Student: One glutamate on a target strand meets two lysines and two aromatic rings of this nanobody. The target is an ABM domain-containing protein from Alphaproteobacteria: MIVRTWMAYAKPDNARAYRDHLTAHVIPKLQKLHGFEGLELCSAQRGDLVELLVISRWESMDAVKAFAGPKPERAVVEPGAQAVLEEFDDVVFHYEVALDAPGA

The starting nanobody is: EVQLVESGGGVVQPGGSLRLSCAASGSTLIIYKAAWYRQAPGKQRELVALINAFGNTFSADSVKGRFTISRVNAKDTVYLQMNSLRPEDTALYYCYMFVFIGSSAYKYWGQGTLVTVSS

In silico complex, binder last:
Amino acid sequence: MIVRTWMAYAKPDNARAYRDHLTAHVIPKLQKLHGFEGLELCSAQRGDLVELLVISRWESMDAVKAFAGPKPERAVVEPGAQAVLEEFDDVVFHYEVALDAPGA
Amino acid sequence: EVQLVESGGGVVQPGGSLRLSCAASGSTLIIYKAAWYRQAPGKQRELVALINAFGNTFSADSVKGRFTISRVNAKDTVYLQMNSLRPEDTALYYCYMFVFIGSSAYKYWGQGTLVTVSS
């Protein structure tokens, strides 16, 4: 299992707009992909901005590449998302899950 | 007023090493993200290396294994260690920082430092 992480920063109203965009347009498409295991959008207040952490889970790097293309470490940020973000990472980080311990 | 001061550029032979420094001065700040970009004559500016708020680092494919970004928050300074330099690494290197001063976020660019790798 592969964890894919991406960070961005937005003003509070635009952070809500970004979440709405994910919910309405991105997540439904991802849920149709074989090998997509889930997505979490995490947020934290950092001064006047909201820090956004998008965590997606994938069966394999092959599944990630089917979604993200042959250079999966490069972030592809749609112009609509760029318009609501103050700052975002041009790259993403991938991790292989080494231990997955369930809660009690 | 915050200024980014790059240093460490110069002329070096192929296979040599340089360490670029980028120091932020003029205010108490917290570096959340930093990057090095470069621009060769007649080419577009490109991302070379990045360090994010978690300390995760990225280096572009063209420099992977040769260039490493690092950050020392106590000095408000970001470094680029450049090893095994090649003539195609010749460029003007720019530092970028995304920082907080108090509750406000700011983006700063350095003026650039020239690296020349001569054959």

Tutor: That is the target's Glu87, numbering each chain sequentially rather than by an antibody scheme. All structures and binding effects here are computed, not measured. Each design is compared with the template, the best so far, and the contact partners I name are the target's.

Student: Does F98V in CDR3 bind more tightly than the starting template?

Tutor: No, far less tightly, by prediction. The binder's Phe98 lies against Tyr9 and Glu87. Valine yields no reliable pose, perhaps because it cannot fill that space.

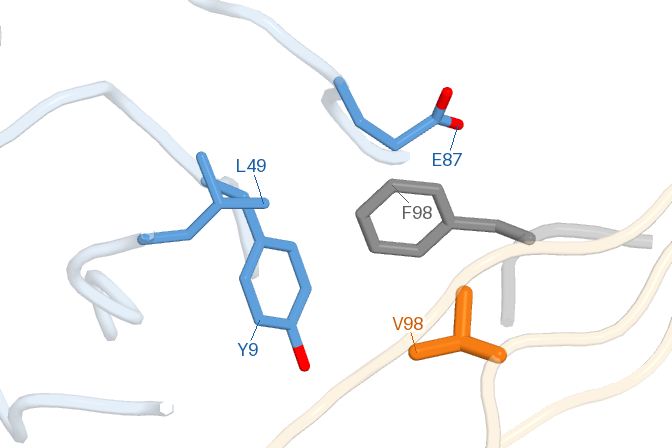
F98V beside the target's Tyr9, Leu49 and Glu87, with the old side chain gray, the new one orange and target residues blue. Only one of the repeated predictions is pictured each time, with dashes for its possible hydrogen bonds; the text counts only contacts that most of the models share.

Student: What is your verdict on F54L in CDR2?

Tutor: Favourable; predicted binding goes up, making this the template. Leucine keeps Met7 but loses Leu53, while the binder's Asn52 gains a hydrogen bond to Asp89. A smaller hydrophobic group may let the loop settle.

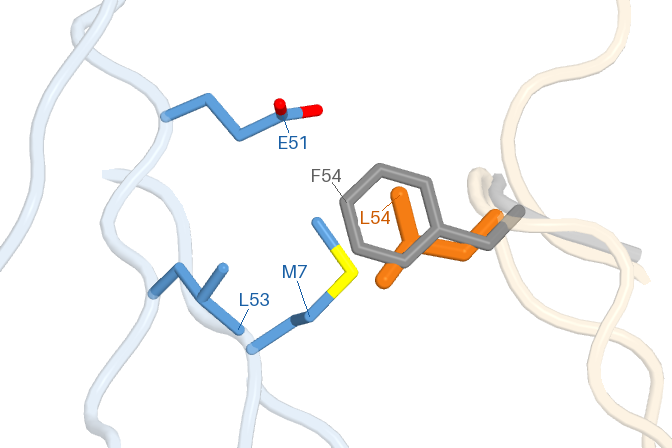
F54L with the target's Met7, Glu51 and Leu53.

Student: How would you classify S103D in CDR3?

Tutor: Neutral in the model, so the template stays. Aspartate gives up serine's additional hydrogen bond to Asp48 and brings like charges together. The backbone-to-backbone bond survives and may matter more.

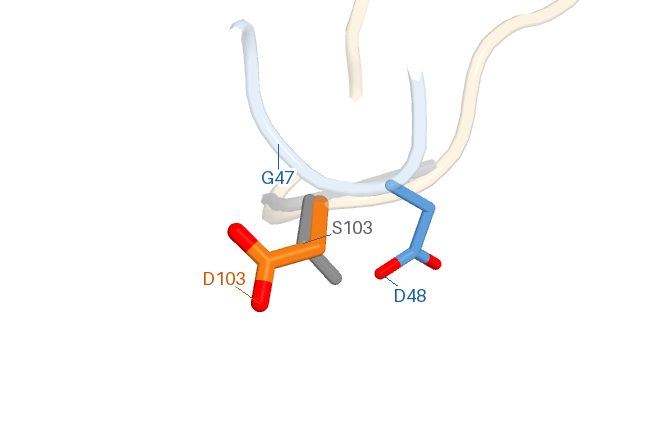
S103D with the target's Gly47 and Asp48.

Student: Do A53F and K107Y together tighten binding?

Tutor: No, predicted binding is much weaker. In CDR2, phenylalanine loses alanine's contact with Met7, and the binder's Asn52 releases Asp89. In CDR3, tyrosine still bonds to Glu86's backbone but cannot replace lysine's salt bridge to Glu87. Either change could be responsible.

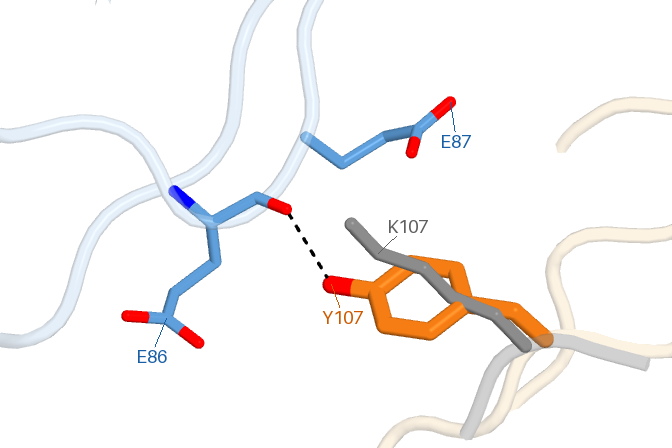
K107Y with the target's Glu86 and Glu87.

Student: Your verdict on F58M with F98W?

Tutor: Strongly unfavourable in the model. In CDR2, methionine keeps Val91 but loses Arg74 and Phe93. Tryptophan reaches Leu49, yet the binder's Tyr96 and Lys107 lose hydrogen bonds to Glu87 and Glu86, possibly through crowding.

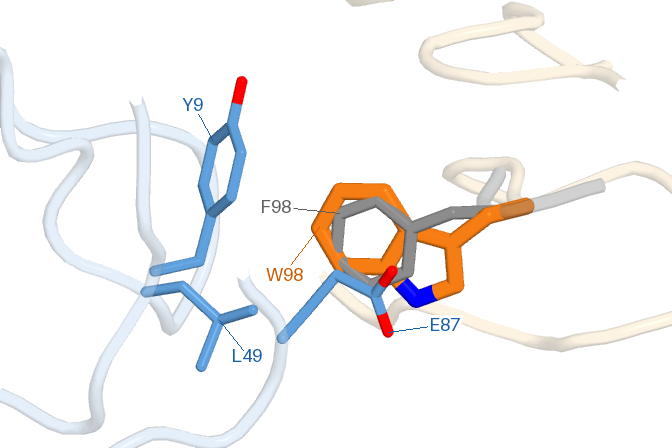
F98W with the target's Tyr9, Leu49 and Glu87.

Student: How do you class N56T with S103G?

Tutor: Sharply affinity-reducing, as computed. Threonine in CDR2 loses asparagine's hydrogen bond to Tyr95. Glycine retains only the backbone bond to Asp48 and may loosen CDR3. The binder's Asn52 and Ala53 also lose their partners.

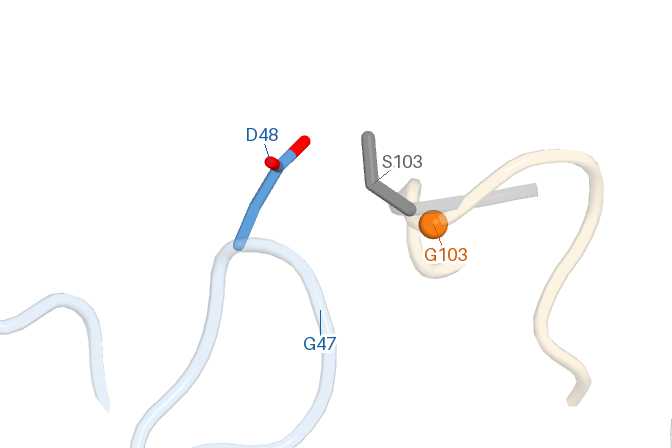
S103G with the target's Gly47 and Asp48.

Student: Does N56T alone bind more tightly than the template?

Tutor: No, less tightly in the prediction. Threonine keeps both Phe93 and Tyr95 this time, but the binder's Asn52 loses Asp89, so branching may disturb the loop. The milder drop suggests glycine added to the previous loss.

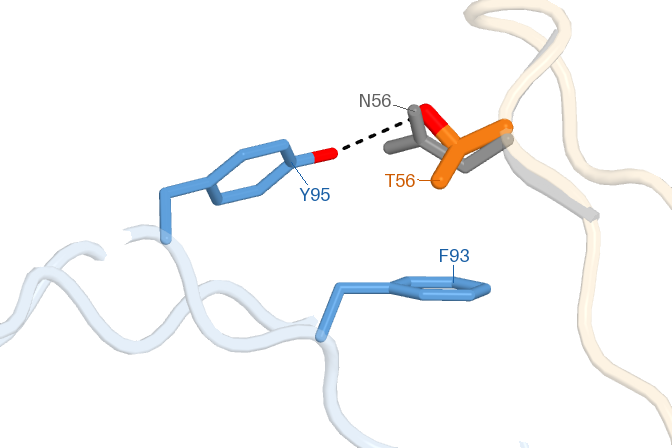
N56T with the target's Phe93 and Tyr95.

Student: What about N56Y, T57R and F98N together?

Tutor: Very unfavourable; predicted binding falls steeply. No dependable pose emerges to explain it. The changes replace the binder's Tyr95 partner, a neighbour grazing Phe93, and its ring against Tyr9.

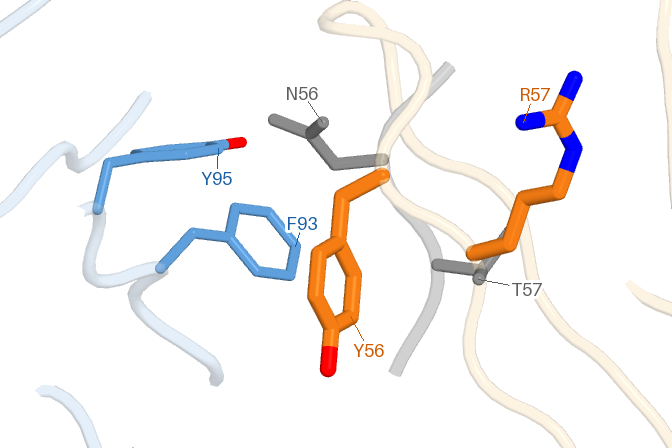
N56Y and T57R with the target's Phe93 and Tyr95.

Student: Which class fits L50S with K107N?

Tutor: Strongly affinity-reducing, by prediction. In CDR2, serine trades leucine's packing on Val91 for a hydrogen bond to Asp90. Asparagine loses the Glu87 salt bridge and hardly reaches Glu86. The binder's Lys33 switches from Asp89 to Asp90, suggesting a shifted interface.

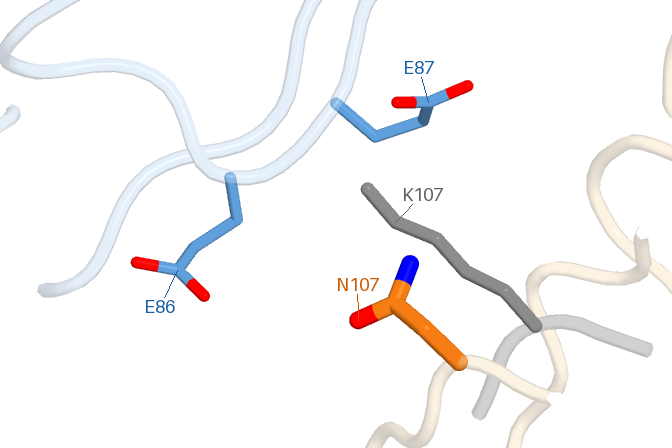
K107N with the target's Glu86 and Glu87.

Student: Does Y32N in CDR1 bind more tightly?

Tutor: No, about as tightly in the model, so it is not kept. Tyrosine rests on Tyr9 and Arg46. Asparagine loses Arg46 but adds a hydrogen bond to Tyr9, apparently an even trade.

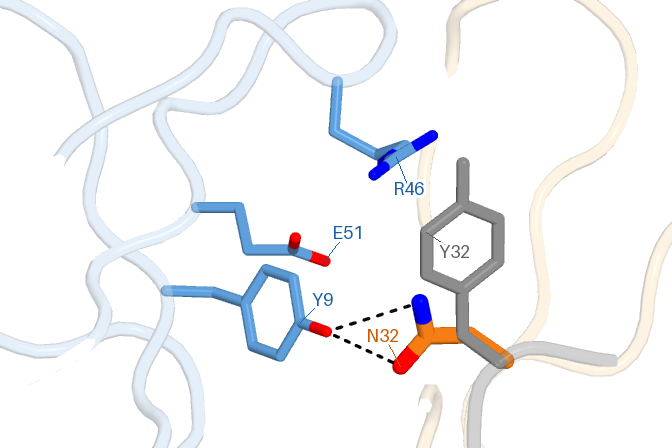
Y32N with the target's Tyr9, Arg46 and Glu51.

Student: And your verdict on Y32N with L50I and S103T?

Tutor: Unfavourable; computed binding goes down. Asparagine behaves as before, isoleucine keeps Val91, and threonine preserves serine's contacts, so contacts don't explain it. Since Y32N alone is neutral, suspicion falls on the branched newcomers or the combination.

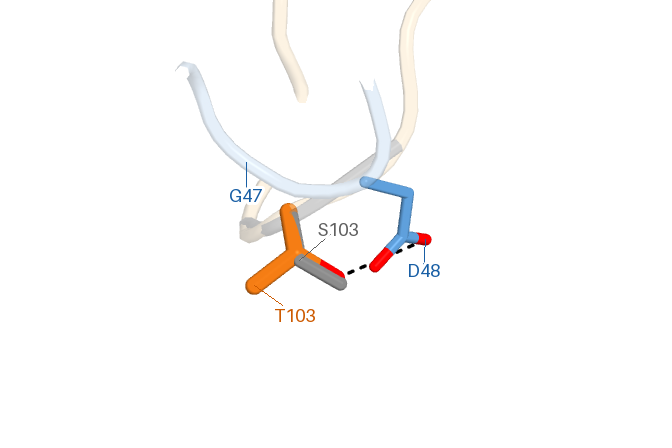
S103T with the target's Gly47 and Asp48.

Student: How would you classify L50D, F98L and S103R together?

Tutor: Heavily affinity-reducing, the model says, with no trustworthy pose. Charge replaces the leucine on Val91, and arginine replaces the serine by Asp48. Blame is uncertain, though again the pose fails when position 98 loses its ring.

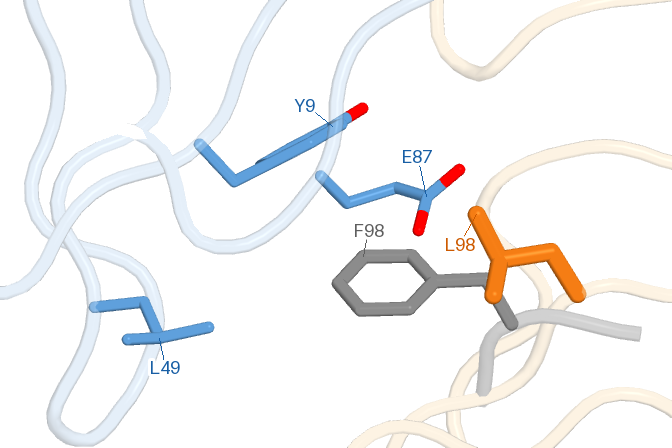
F98L with the target's Tyr9, Leu49 and Glu87.

Student: Do L29V, T57E and F58Y give tighter binding?

Tutor: Yes, tighter by prediction, and all three enter the template. CDR1 position 29 makes no stable contact either way, and position 57 still only brushes Phe93. Tyrosine keeps a ring on Val91 and Phe93 but loses Arg74. These contacts don't explain the gain.

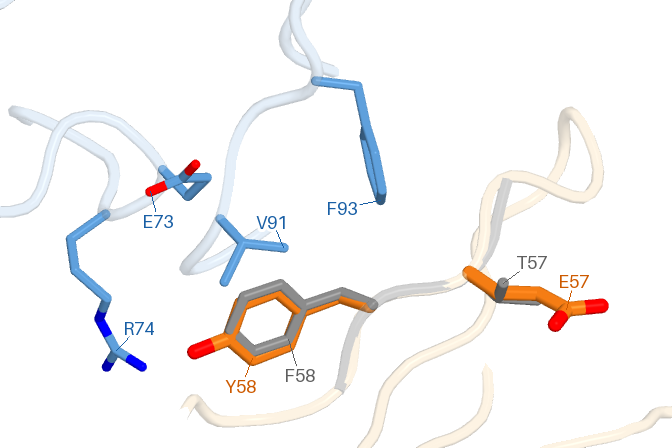
F58Y and T57E with the target's Glu73, Arg74, Val91 and Phe93.

Student: Your verdict on L50D, L54I and S104H?

Tutor: Very unfavourable, as modelled. Aspartate abandons Val91 and sits near Asp90, where repulsion is likely. Isoleucine loses Met7, as does the binder's Ala53. Histidine in CDR3 gains a hydrogen bond to Asp48, apparently too little to compensate.

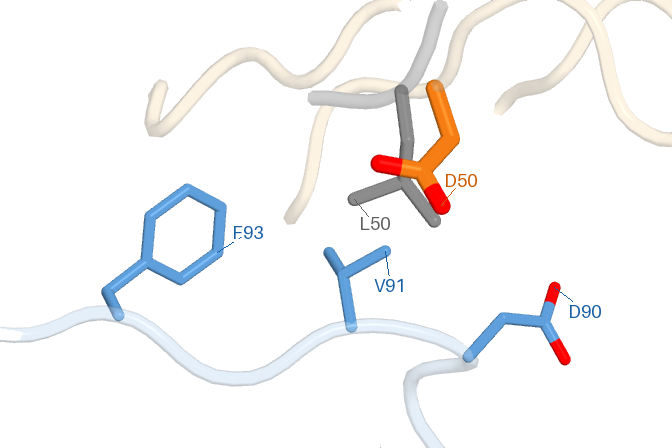
L50D with the target's Asp90, Val91 and Phe93.

Student: Which class fits Y32R with N56Q?

Tutor: Affinity-enhancing in the prediction, so both join the template. Arginine stays on Tyr9 and forms a salt bridge with Glu51, despite nearby Arg46. The longer glutamine keeps Phe93 and Tyr95 and adds a hydrogen bond to Thr5. The binder's Leu54 gains Leu53, while its Lys33 loses Asp89. Either change may supply the benefit.

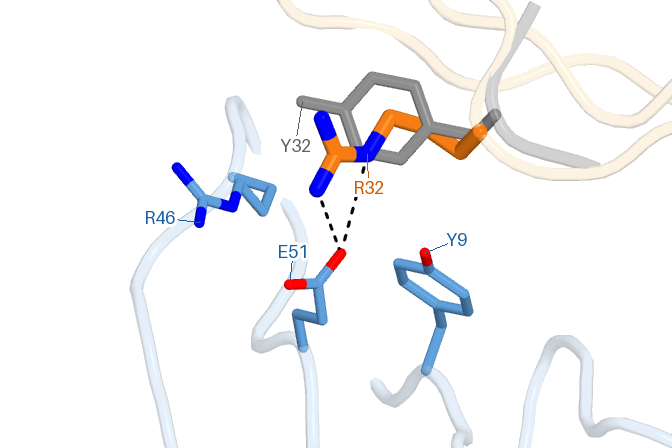
Y32R with the target's Tyr9, Arg46 and Glu51.

Student: Do Y58G, F98W and S103H bind more tightly?

Tutor: No, less tightly, as computed. Glycine removes the ring that in this template covers Glu73, Val91 and Phe93. Tryptophan again adds Leu49, and histidine keeps only the backbone hydrogen bond to Asp48. The missing ring is a plausible cause, though not isolated.

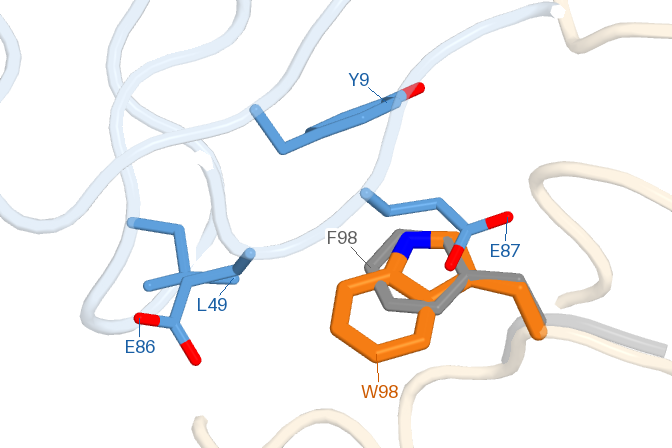
F98W with the target's Tyr9, Leu49, Glu86 and Glu87.

Student: What is the verdict on K33L, A53V and L54T?

Tutor: Strongly unfavourable; predicted binding drops. Leucine in CDR1 still touches Glu87 but lacks lysine's salt bridge to it and hydrogen bond to Phe88's backbone. Valine gains packing on Met7, while threonine largely surrenders Met7 and Leu53. The binder's Gln56 also loses Thr5.

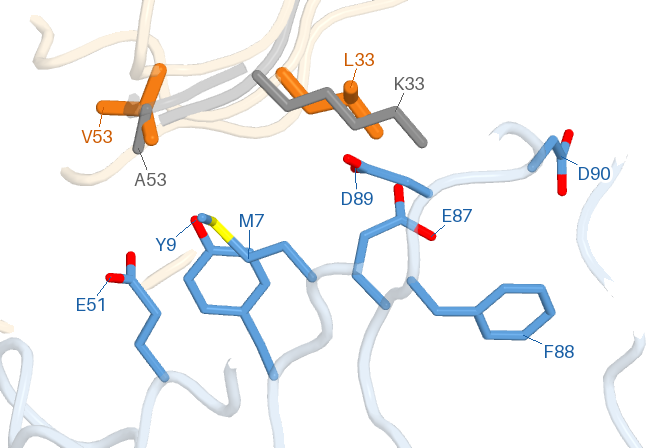
K33L and A53V with the target's Met7, Tyr9, Glu51, Glu87, Phe88, Asp89 and Asp90.

Student: How do you classify L54Y?

Tutor: Affinity-reducing, by prediction. Tyrosine keeps Met7 and adds hydrogen bonds to Arg46 and Glu51, but loses Leu53. The binder's Asn52 releases Asp89 as its Lys33 regains it. As with the original phenylalanine, a ring seems to suit this spot less than leucine.

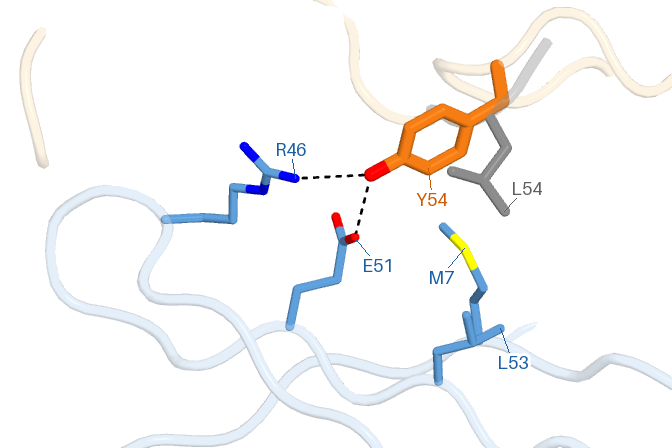
L54Y with the target's Met7, Arg46, Glu51 and Leu53.

Student: Does Y58I bind more tightly?

Tutor: No, predicted binding is weaker. Isoleucine touches the same Glu73, Val91 and Phe93, so the partners don't explain it. A flat ring may simply cover that surface better.

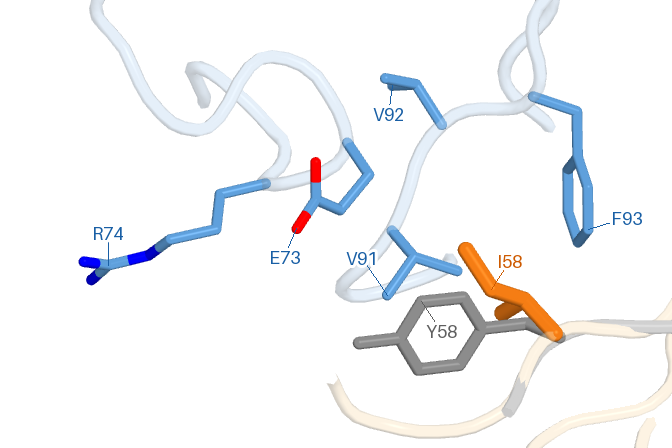
Y58I with the target's Glu73, Arg74, Val91, Val92 and Phe93.

Student: Which design is best overall?

Tutor: The one carrying L29V, Y32R, F54L, N56Q, T57E and F58Y. Its modelled interface is confident, and its predicted binding far exceeds the start's: EVQLVESGGGVVQPGGSLRLSCAASGSTVIIRKAAWYRQAPGKQRELVALINALGQEYSADSVKGRFTISRVNAKDTVYLQMNSLRPEDTALYYCYMFVFIGSSAYKYWGQGTLVTVSS

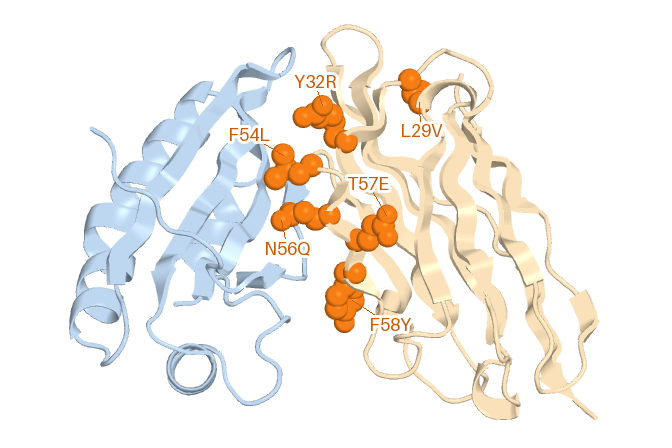
The final complex, target pale blue and binder pale orange, with side chains that differ from the start as orange spheres.

Student: So what does this target want from a binder?

Tutor: The predictions favor hydrophobic packing flanked by matched charges. On the binder, that means Phe98 against Tyr9 and Glu87, Leu54 on Met7 and Leu53, Leu50 on Val91, and a ring at 58 over Val91 and Phe93. They favor Lys33 and Lys107 pairing with Glu87, Arg32 reaching Glu51, and Gln56 bonding to Thr5 and Tyr95, although these four are judged mainly from combined changes. Position 103 tolerates aspartate, with its backbone still bonded to Asp48.

They disfavor small side chains at 98, rings at 54, threonine at 56 and isoleucine at 58. Designs that remove either lysine or put an acid at 50, near the target's Asp90, also fare poorly. Extra hydrogen bonds alone do not ensure better predicted binding when existing packing is lost.